Shaping a minibinder for Clostridium sirohydrochlorin cobaltochelatase

Target, sirohydrochlorin cobaltochelatase: MRSNRAVLLCAFGSSDIKGIEESIGILKKDIEVHFNFRIKVEIAFTSKIIVSKLHKKGYAIRDLEGSLQHLHENGFEEVIIQPIYMMDGCENLKLREIVSLYESYFSKLIIKRNLFGEEKDFNKKAINETAHIIKKYSEKYSNILIAGHGSKVNDSSIYNEIKKKTERMSKVKIYMATLEGKNSLEKAIEKIKKNKVKNILIIPIFLMKGRHIIMDISEGENSWKSILESEGLRVECLMNSLLQYNEIRKLYIEMLDFSDNLQRG

Starting binder, 87 residues: MSEFEREIRELARETIEEVEALGDDLNPASINRVLDRAVDRFDEIAARRLEENGEEPAEASEAEYEDIGQELADLAWSEARELLRRR

This is the structural model for those sequences.
Amino acid sequence: MRSNRAVLLCAFGSSDIKGIEESIGILKKDIEVHFNFRIKVEIAFTSKIIVSKLHKKGYAIRDLEGSLQHLHENGFEEVIIQPIYMMDGCENLKLREIVSLYESYFSKLIIKRNLFGEEKDFNKKAINETAHIIKKYSEKYSNILIAGHGSKVNDSSIYNEIKKKTERMSKVKIYMATLEGKNSLEKAIEKIKKNKVKNILIIPIFLMKGRHIIMDISEGENSWKSILESEGLRVECLMNSLLQYNEIRKLYIEMLDFSDNLQRG
Amino acid sequence: MSEFEREIRELARETIEEVEALGDDLNPASINRVLDRAVDRFDEIAARRLEENGEEPAEASEAEYEDIGQELADLAWSEARELLRRR
Repeated sequence: MRSNRAVLLCAFGSSDIKGIEESIGILKKDIEVHFNFRIKVEIAFTSKIIVSKLHKKGYAIRDLEGSLQHLHENGFEEVIIQPIYMMDGCENLKLREIVSLYESYFSKLIIKRNLFGEEKDFNKKAINETAHIIKKYSEKYSNILIAGHGSKVNDSSIYNEIKKKTERMSKVKIYMATLEGKNSLEKAIEKIKKNKVKNILIIPIFLMKGRHIIMDISEGENSWKSILESEGLRVECLMNSLLQYNEIRKLYIEMLDFSDNLQRG
Repeated sequence: MSEFEREIRELARETIEEVEALGDDLNPASINRVLDRAVDRFDEIAARRLEENGEEPAEASEAEYEDIGQELADLAWSEARELLRRR
């Protein structure tokens, strides 16, 4: 029998159904299993455009507003919202604005922290786990480009922290670039060429597997992989999002309050 | 700049006006219904522009249209939510 409690996994969104199932979908299942299916777990996307595209494909993920309305109408009284964002940024601001409209719908409505925390209070455990994941590739690759989304608001310092931690653990050279912000691919290419790199592995540092990994980083006509190949490099690109690693999903489970206080019986 | 961007900007403006016209019916559910209709209209505009010959390059990627639409839709959504917050 399910309680009146729910976890809402909230992300910007992805229209890649297989990518959803292989990333945030696995996290949903892991949380459900962890709580012995006693807590409702739903996925919600903040992008109405993406949700519309999914609905046209017959995939029934709700947007955030629709999920909150649905939970309320079905008698849920306590909702934990777990953002599926790297760090605090403009997507978190939008999330908070939407959620504030629903505070009266629930007796408890809580927004949890992002996986990597915030600029002045990083989640060091998440940094360490991510660095360990990347380190596994250092036996085969001497040069790795970590690829992230970044933000125009933040300096993308979390990627520098991951780079530093990984380089302390291994002899690998980590290059870093983000789709937005100061750390452009162009700047990374300048460093890669200065060091006369011939072979490089791209590791995407994105929570979900979706358009950015597939189109912008790996397979699209103007993908980062294609751009680096045009500069004369041999390039391989991982297709794994962070949520495809068990180590990362375990961190999310550890962050949820329900298990510590409500499962002692 | 493009005809598509101009149409989407006009859609965003019309969406904000529809939210403003809600008056006493302004609440999260009614706003969401207006926004859902705006998404339907965006999809219609995008489909029509993709089908028209000679008006837009065939190489204009569907992803670029989606990015433009999402950016302008996000602006309209933000304005609509701001109006509700003031209540």

The binder's second and third helices lie against a largely helical site, where the target's hydrophobic F12, I49, I98 and L101 sit among its positively charged K48, K53, K56, K94 and R211. All structures and binding effects here are computed, not measured.

Each design is compared with the baseline, the best binder so far, and only a predicted gain carries its mutations forward. Residues belong to the binder unless marked as the target's.

What does V39→E/D67→E/R81→L do? V39 rests against target K48 and I49, R81 against target I98 and L101, and D67 has no steady partner.

Result: Predicted affinity falls, and the binder cannot be placed reliably. A charge at position 39 may suit the hydrophobic target I49 poorly.

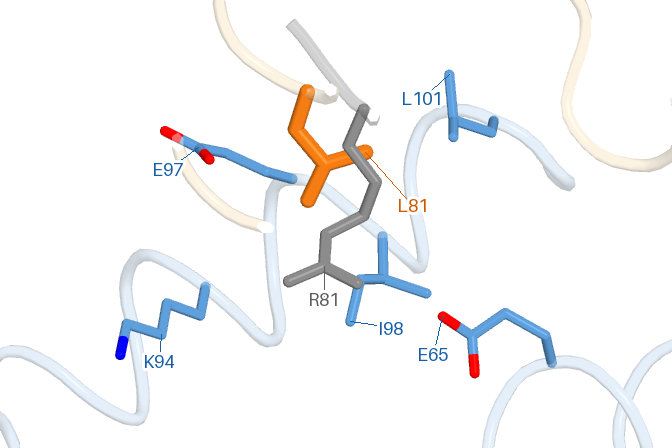
R81→L beside target E97, I98 and L101, with the old side chain gray, the new one orange and target residues blue. Each close-up shows one of several predicted models, with close polar atoms joined by dashes; the text counts only contacts that most of the models share.

How does D36→E/D43→N/Q70→K fare? D36 and D43 form salt bridges with target K48 and K56 respectively, while Q70 hydrogen-bonds to target S47 and touches target F12.

Result: A predicted loss, with no dependable model of the complex. Removing an acid and adding a lysine may be unfavorable on this lysine-rich surface.

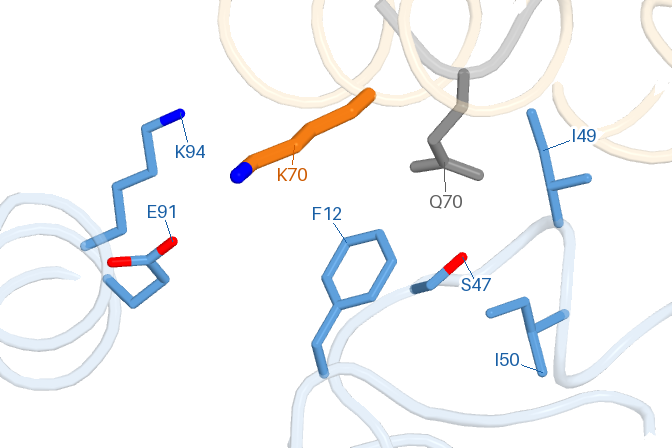
Q70→K with target F12, S47 and I49.

What follows from A63→L/S78→A, both in helix 3? A63 touches target R211, and S78 makes no lasting contact.

Result: A large predicted gain, and both mutations enter the baseline. L63 reaches target R211, H212 and M215, and D67 gains a hydrogen bond to target H212. Leucine plausibly fills space that alanine leaves open, though A78, still without a partner, could help by favoring the helix.

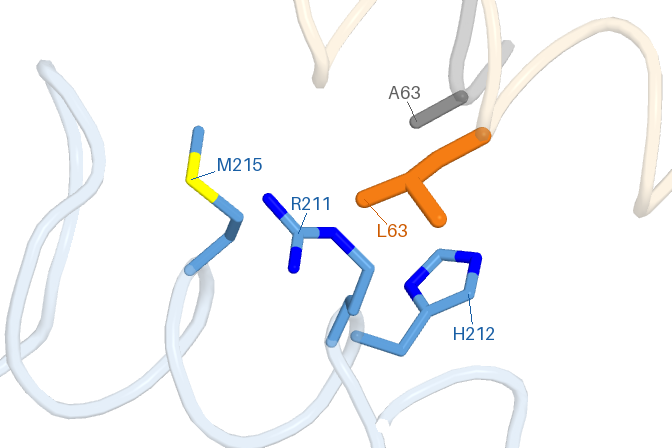
A63→L with target R211, H212 and M215.

What about three aromatics, Q70→F/R81→Y/L84→Y? In this baseline Q70 sits among target F12, S47 and I49, R81 forms a salt bridge with target E97, and L84 touches target L101.

Result: The design is predicted to bind much more weakly, and its placement is uncertain. The rings may crowd the interface while giving up a hydrogen bond and a salt bridge.

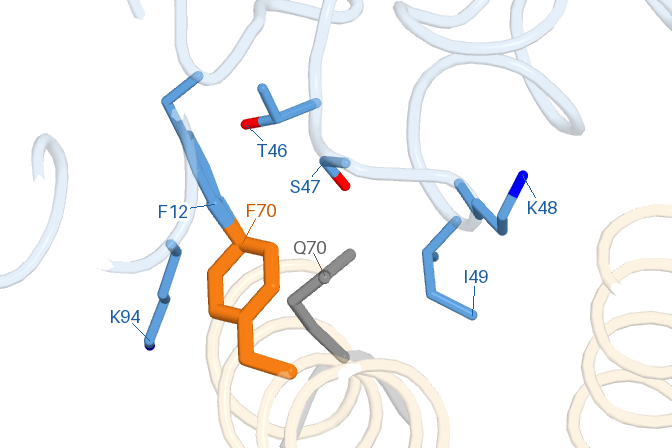
Q70→F with target F12, S47 and I49.

How does D43→H/E59→K compare? D43 bonds to target S52 and K56, while E59 pairs with target R211 and touches target M215.

Result: Predicted affinity falls. H43 keeps both neighbors but loses the salt bridge, K59 has no steady contact, and L63 and D67 let go of target H212. A new bridge from E62 to target K53 apparently does not make up for this.

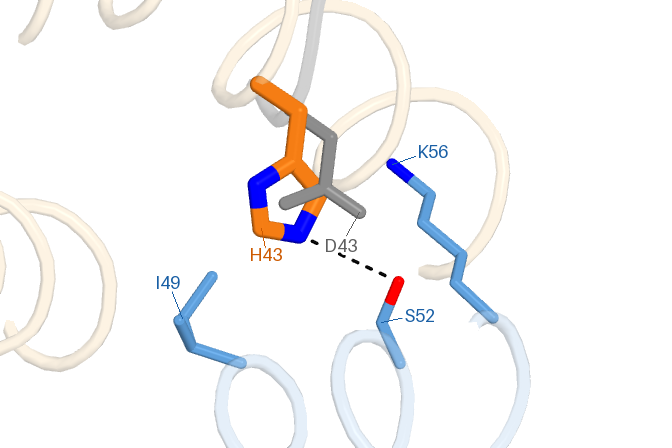
D43→H with target I49, S52 and K56.

What happens with P28→V/E66→S/L84→A? P28 touches target Y102, E66 lies on target I49 and pairs with target K53, and L84 meets target L101.

Result: A large predicted loss, with no clear binding position. The shorter side chains at 66 and 84 probably sacrifice charge pairing and hydrophobic contact.

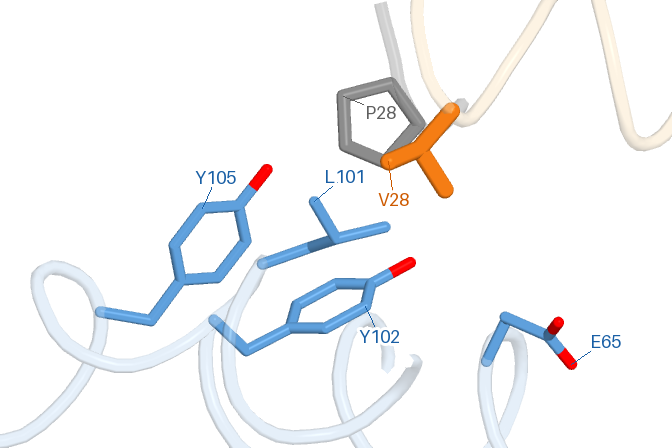
P28→V with target L101, Y102 and Y105.

Where does D36→E/W77→I lead? D36 pairs with target K48 near the like-charged target D63. W77 hydrogen-bonds to target E65 and leans on target I98.

Result: Predicted affinity falls sharply. No trustworthy complex emerges, so contacts cannot show which mutation is responsible.

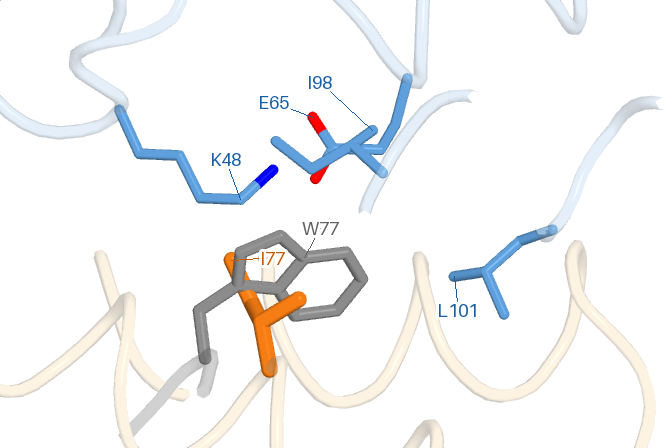
W77→I with target K48, E65 and I98.

What is the effect of D36→P/D43→N/R81→K? The old residues form salt bridges with target K48, K56 and E97 respectively.

Result: Binding is predicted to be much weaker, with the geometry unresolved. Proline may disrupt helix 2, which also loses two acids facing target lysines.

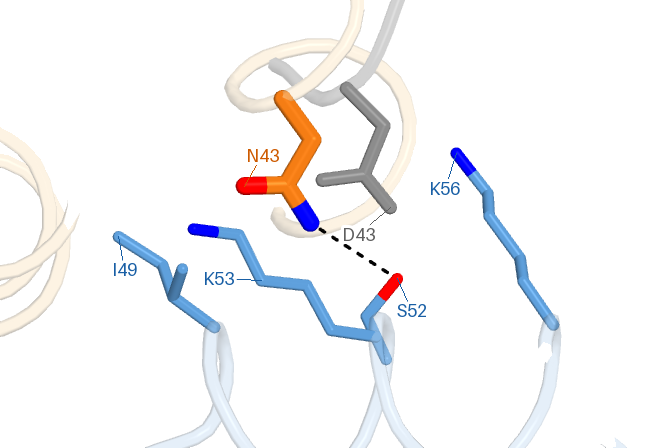
D43→N with target S52, K53 and K56.

How does P28→E/Q70→R/R81→A perform? P28 meets target Y102, Q70 bonds to target S47, and R81 spans target E97, I98 and L101.

Result: A large predicted loss, without a reliable placement. Arginine may fit poorly in glutamine's space, and alanine is probably too short to reach R81's partners.

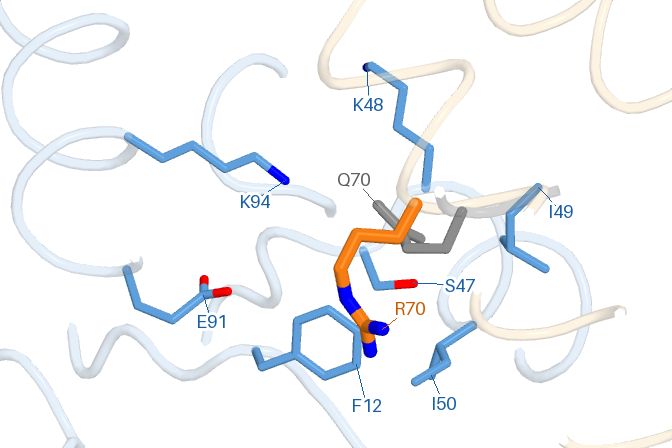
Q70→R, laid onto the baseline's pose, with target F12, S47 and I49.

What comes of A29→R/D43→F/W77→G? A29 only grazes target Q69 and Y105, D43 bonds to target S52 and K56, and W77 contacts target E65 and I98.

Result: Predicted affinity rises sharply, and all three mutations join the baseline. R29 lies against target Q69 and forms a salt bridge with target E73, F43 covers target I49, S52 and K53, and G77 has no steady contact. The new charge pair and nonpolar packing seem to outweigh the contacts surrendered, though no mutation can be credited alone.

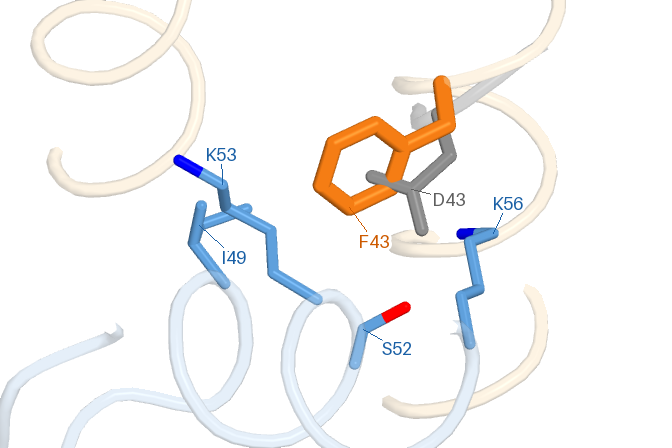
D43→F with target I49, S52, K53 and K56.

What does F43→K/Q70→H change? Both old residues touch target I49, and Q70 also bonds to target S47.

Result: The design is predicted to bind far more weakly and has no convincing docked position. Lysine may be repelled by target K53, and histidine may miss glutamine's hydrogen bond.

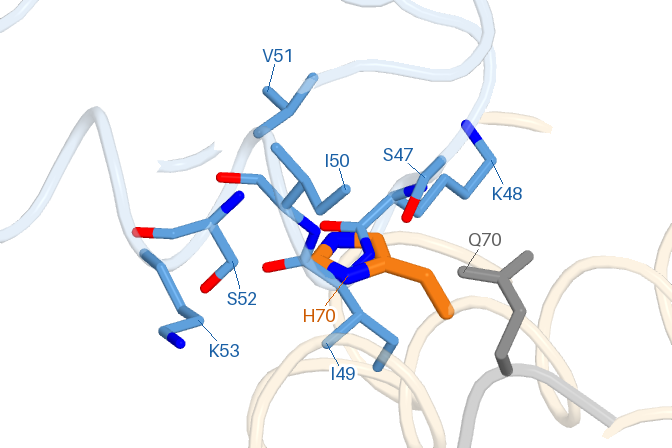
Q70→H, laid onto the baseline's pose, with target S47, K48 and I49.

How about N32→Y/E59→Q/D74→F? N32 hydrogen-bonds to target K48, while E59 and D74 pair with target R211 and K94 respectively.

Result: Predicted affinity drops steeply, leaving the arrangement in doubt. Removing two salt-bridging acids is a plausible cause, as is the added bulk.

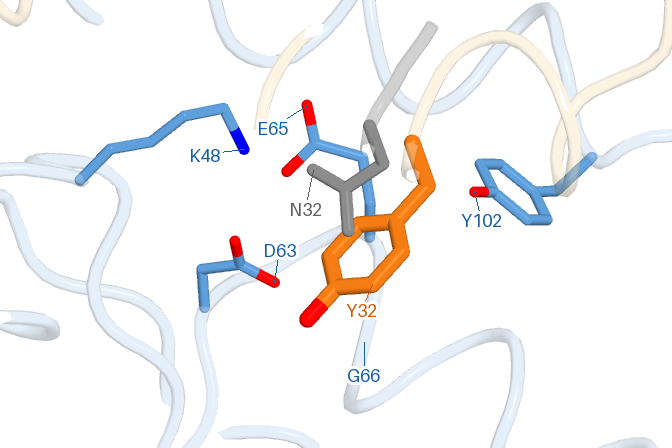
N32→Y with target K48, E65 and Y102.

What happens with D40→L/A60→G? D40 just brushes target S52, and A60 has no regular target partner.

Result: A large predicted loss, with no secure placement. The old contacts do not explain it, although glycine could destabilize helix 3.

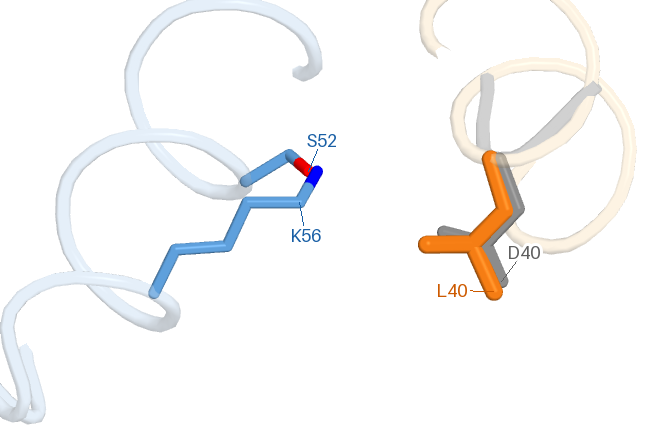
D40→L, laid onto the baseline's pose, with target S52 and K56.

How does D36→E/V39→S/F43→V, all in helix 2, turn out? D36 pairs with target K48, V39 touches target K48 and I49, and F43 covers target I49, S52 and K53.

Result: Much weaker binding is predicted. E36 loses the salt bridge but stays near target D63, S39 keeps only target K48, and V43 touches target K53 and K56. D40 and E62 gain bonds to target S52 and K53, while E59 loses its bridge to target R211. Positions 39, 43 and 66 all leave target I49, suggesting that covering it matters.

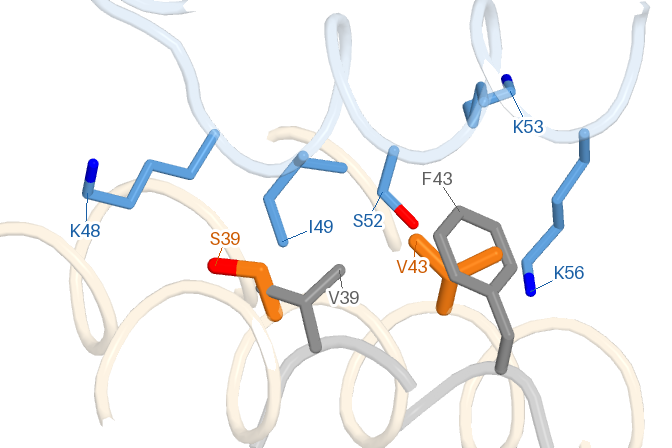
F43→V and V39→S with target K48, I49, K53 and K56.

What follows from E62→L/R81→T? In this baseline E62 pairs with target R211, while R81 pairs with target E97 and lies along target I98 and L101.

Result: Predicted affinity falls a long way, and the modelled complex is unreliable. Neither replacement can form a salt bridge, and threonine probably lacks the reach for arginine's packing.

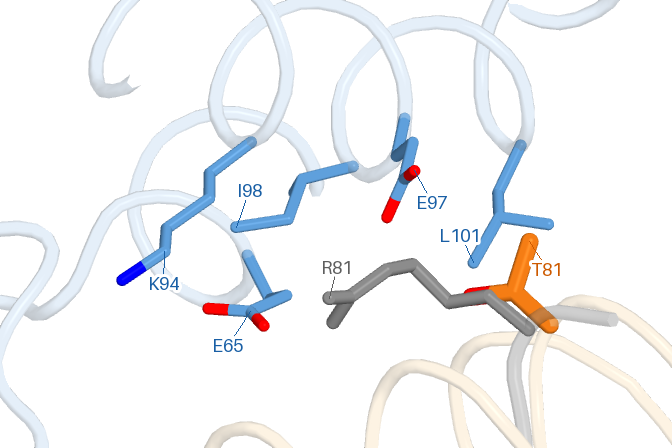
R81→T with target E97, I98 and L101.

What does L35→M/A46→K/A58→S do? L35 touches target K48. Neither A46 in helix 2 nor A58 in a loop has a steady target contact.

Result: The design is predicted to bind more tightly and becomes the baseline. M35 still touches target K48, K46 and S58 find no steady partners, and E62 loses its bridge to target R211. These contacts leave the gain unexplained.

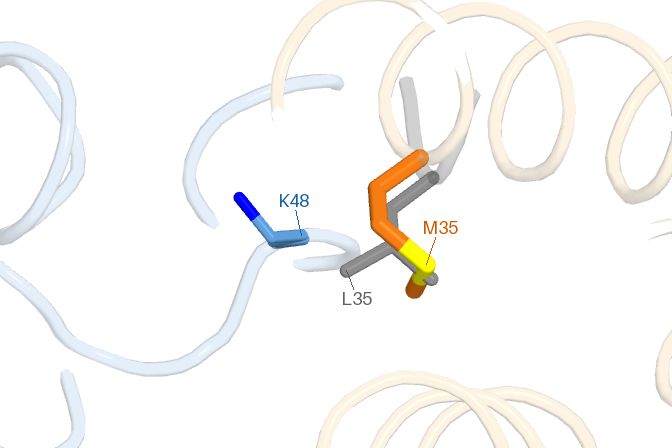
L35→M with target K48.

How does E66→R/D67→E fare? E66 rests on target I49 and pairs with target K53, and D67 hydrogen-bonds to target H212.

Result: A large predicted loss, with no well-defined complex. Arginine probably repels target K53, and the longer acid at 67 may misalign the hydrogen bond.

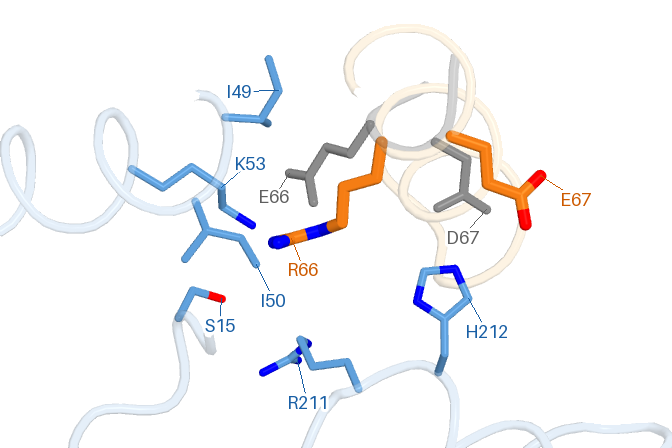
E66→R/D67→E, laid onto the baseline's pose, with target I49, K53 and H212.

The best design carries A29→R/L35→M/D43→F/A46→K/A58→S/A63→L/W77→G/S78→A. It is predicted to bind far more tightly than the starting binder, and its interface is modelled with confidence.

Final binder: MSEFEREIRELARETIEEVEALGDDLNPRSINRVMDRAVDRFFEIKARRLEENGEEPSEASELEYEDIGQELADLAGAEARELLRRR

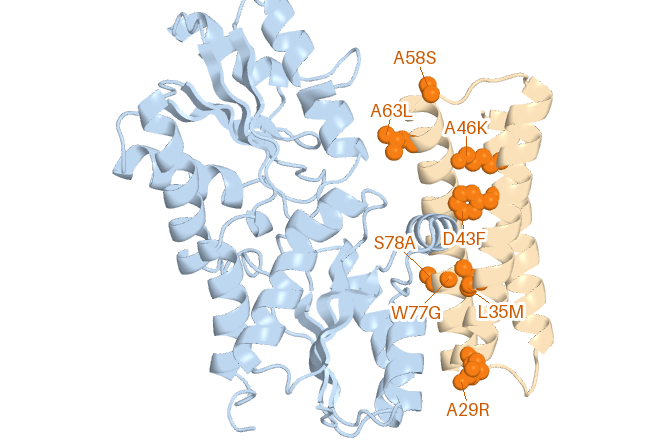
The final complex, with the target pale blue, the binder pale orange and side chains that differ from the start as orange spheres.

On helix 2, the predictions favor hydrophobic cover for target I49 from V39, F42 and F43, plus arginine at 29 to reach target E73. On helix 3, they favor leucine at 63 against target R211 and H212, aspartate at 67 and glutamine at 70 for hydrogen bonds to target H212 and S47, and acids at 59, 66 and 74 facing target R211, K53 and K94. The long R81 pairs with target E97 and, with L84, covers target L101.

The predictions disfavor polar residues at 39, positive charges at 43, 59 or 66, lengthening the acids at 36 or 67, and replacing Q70 or R81. Every design changes several residues together, so each single-position preference remains an inference.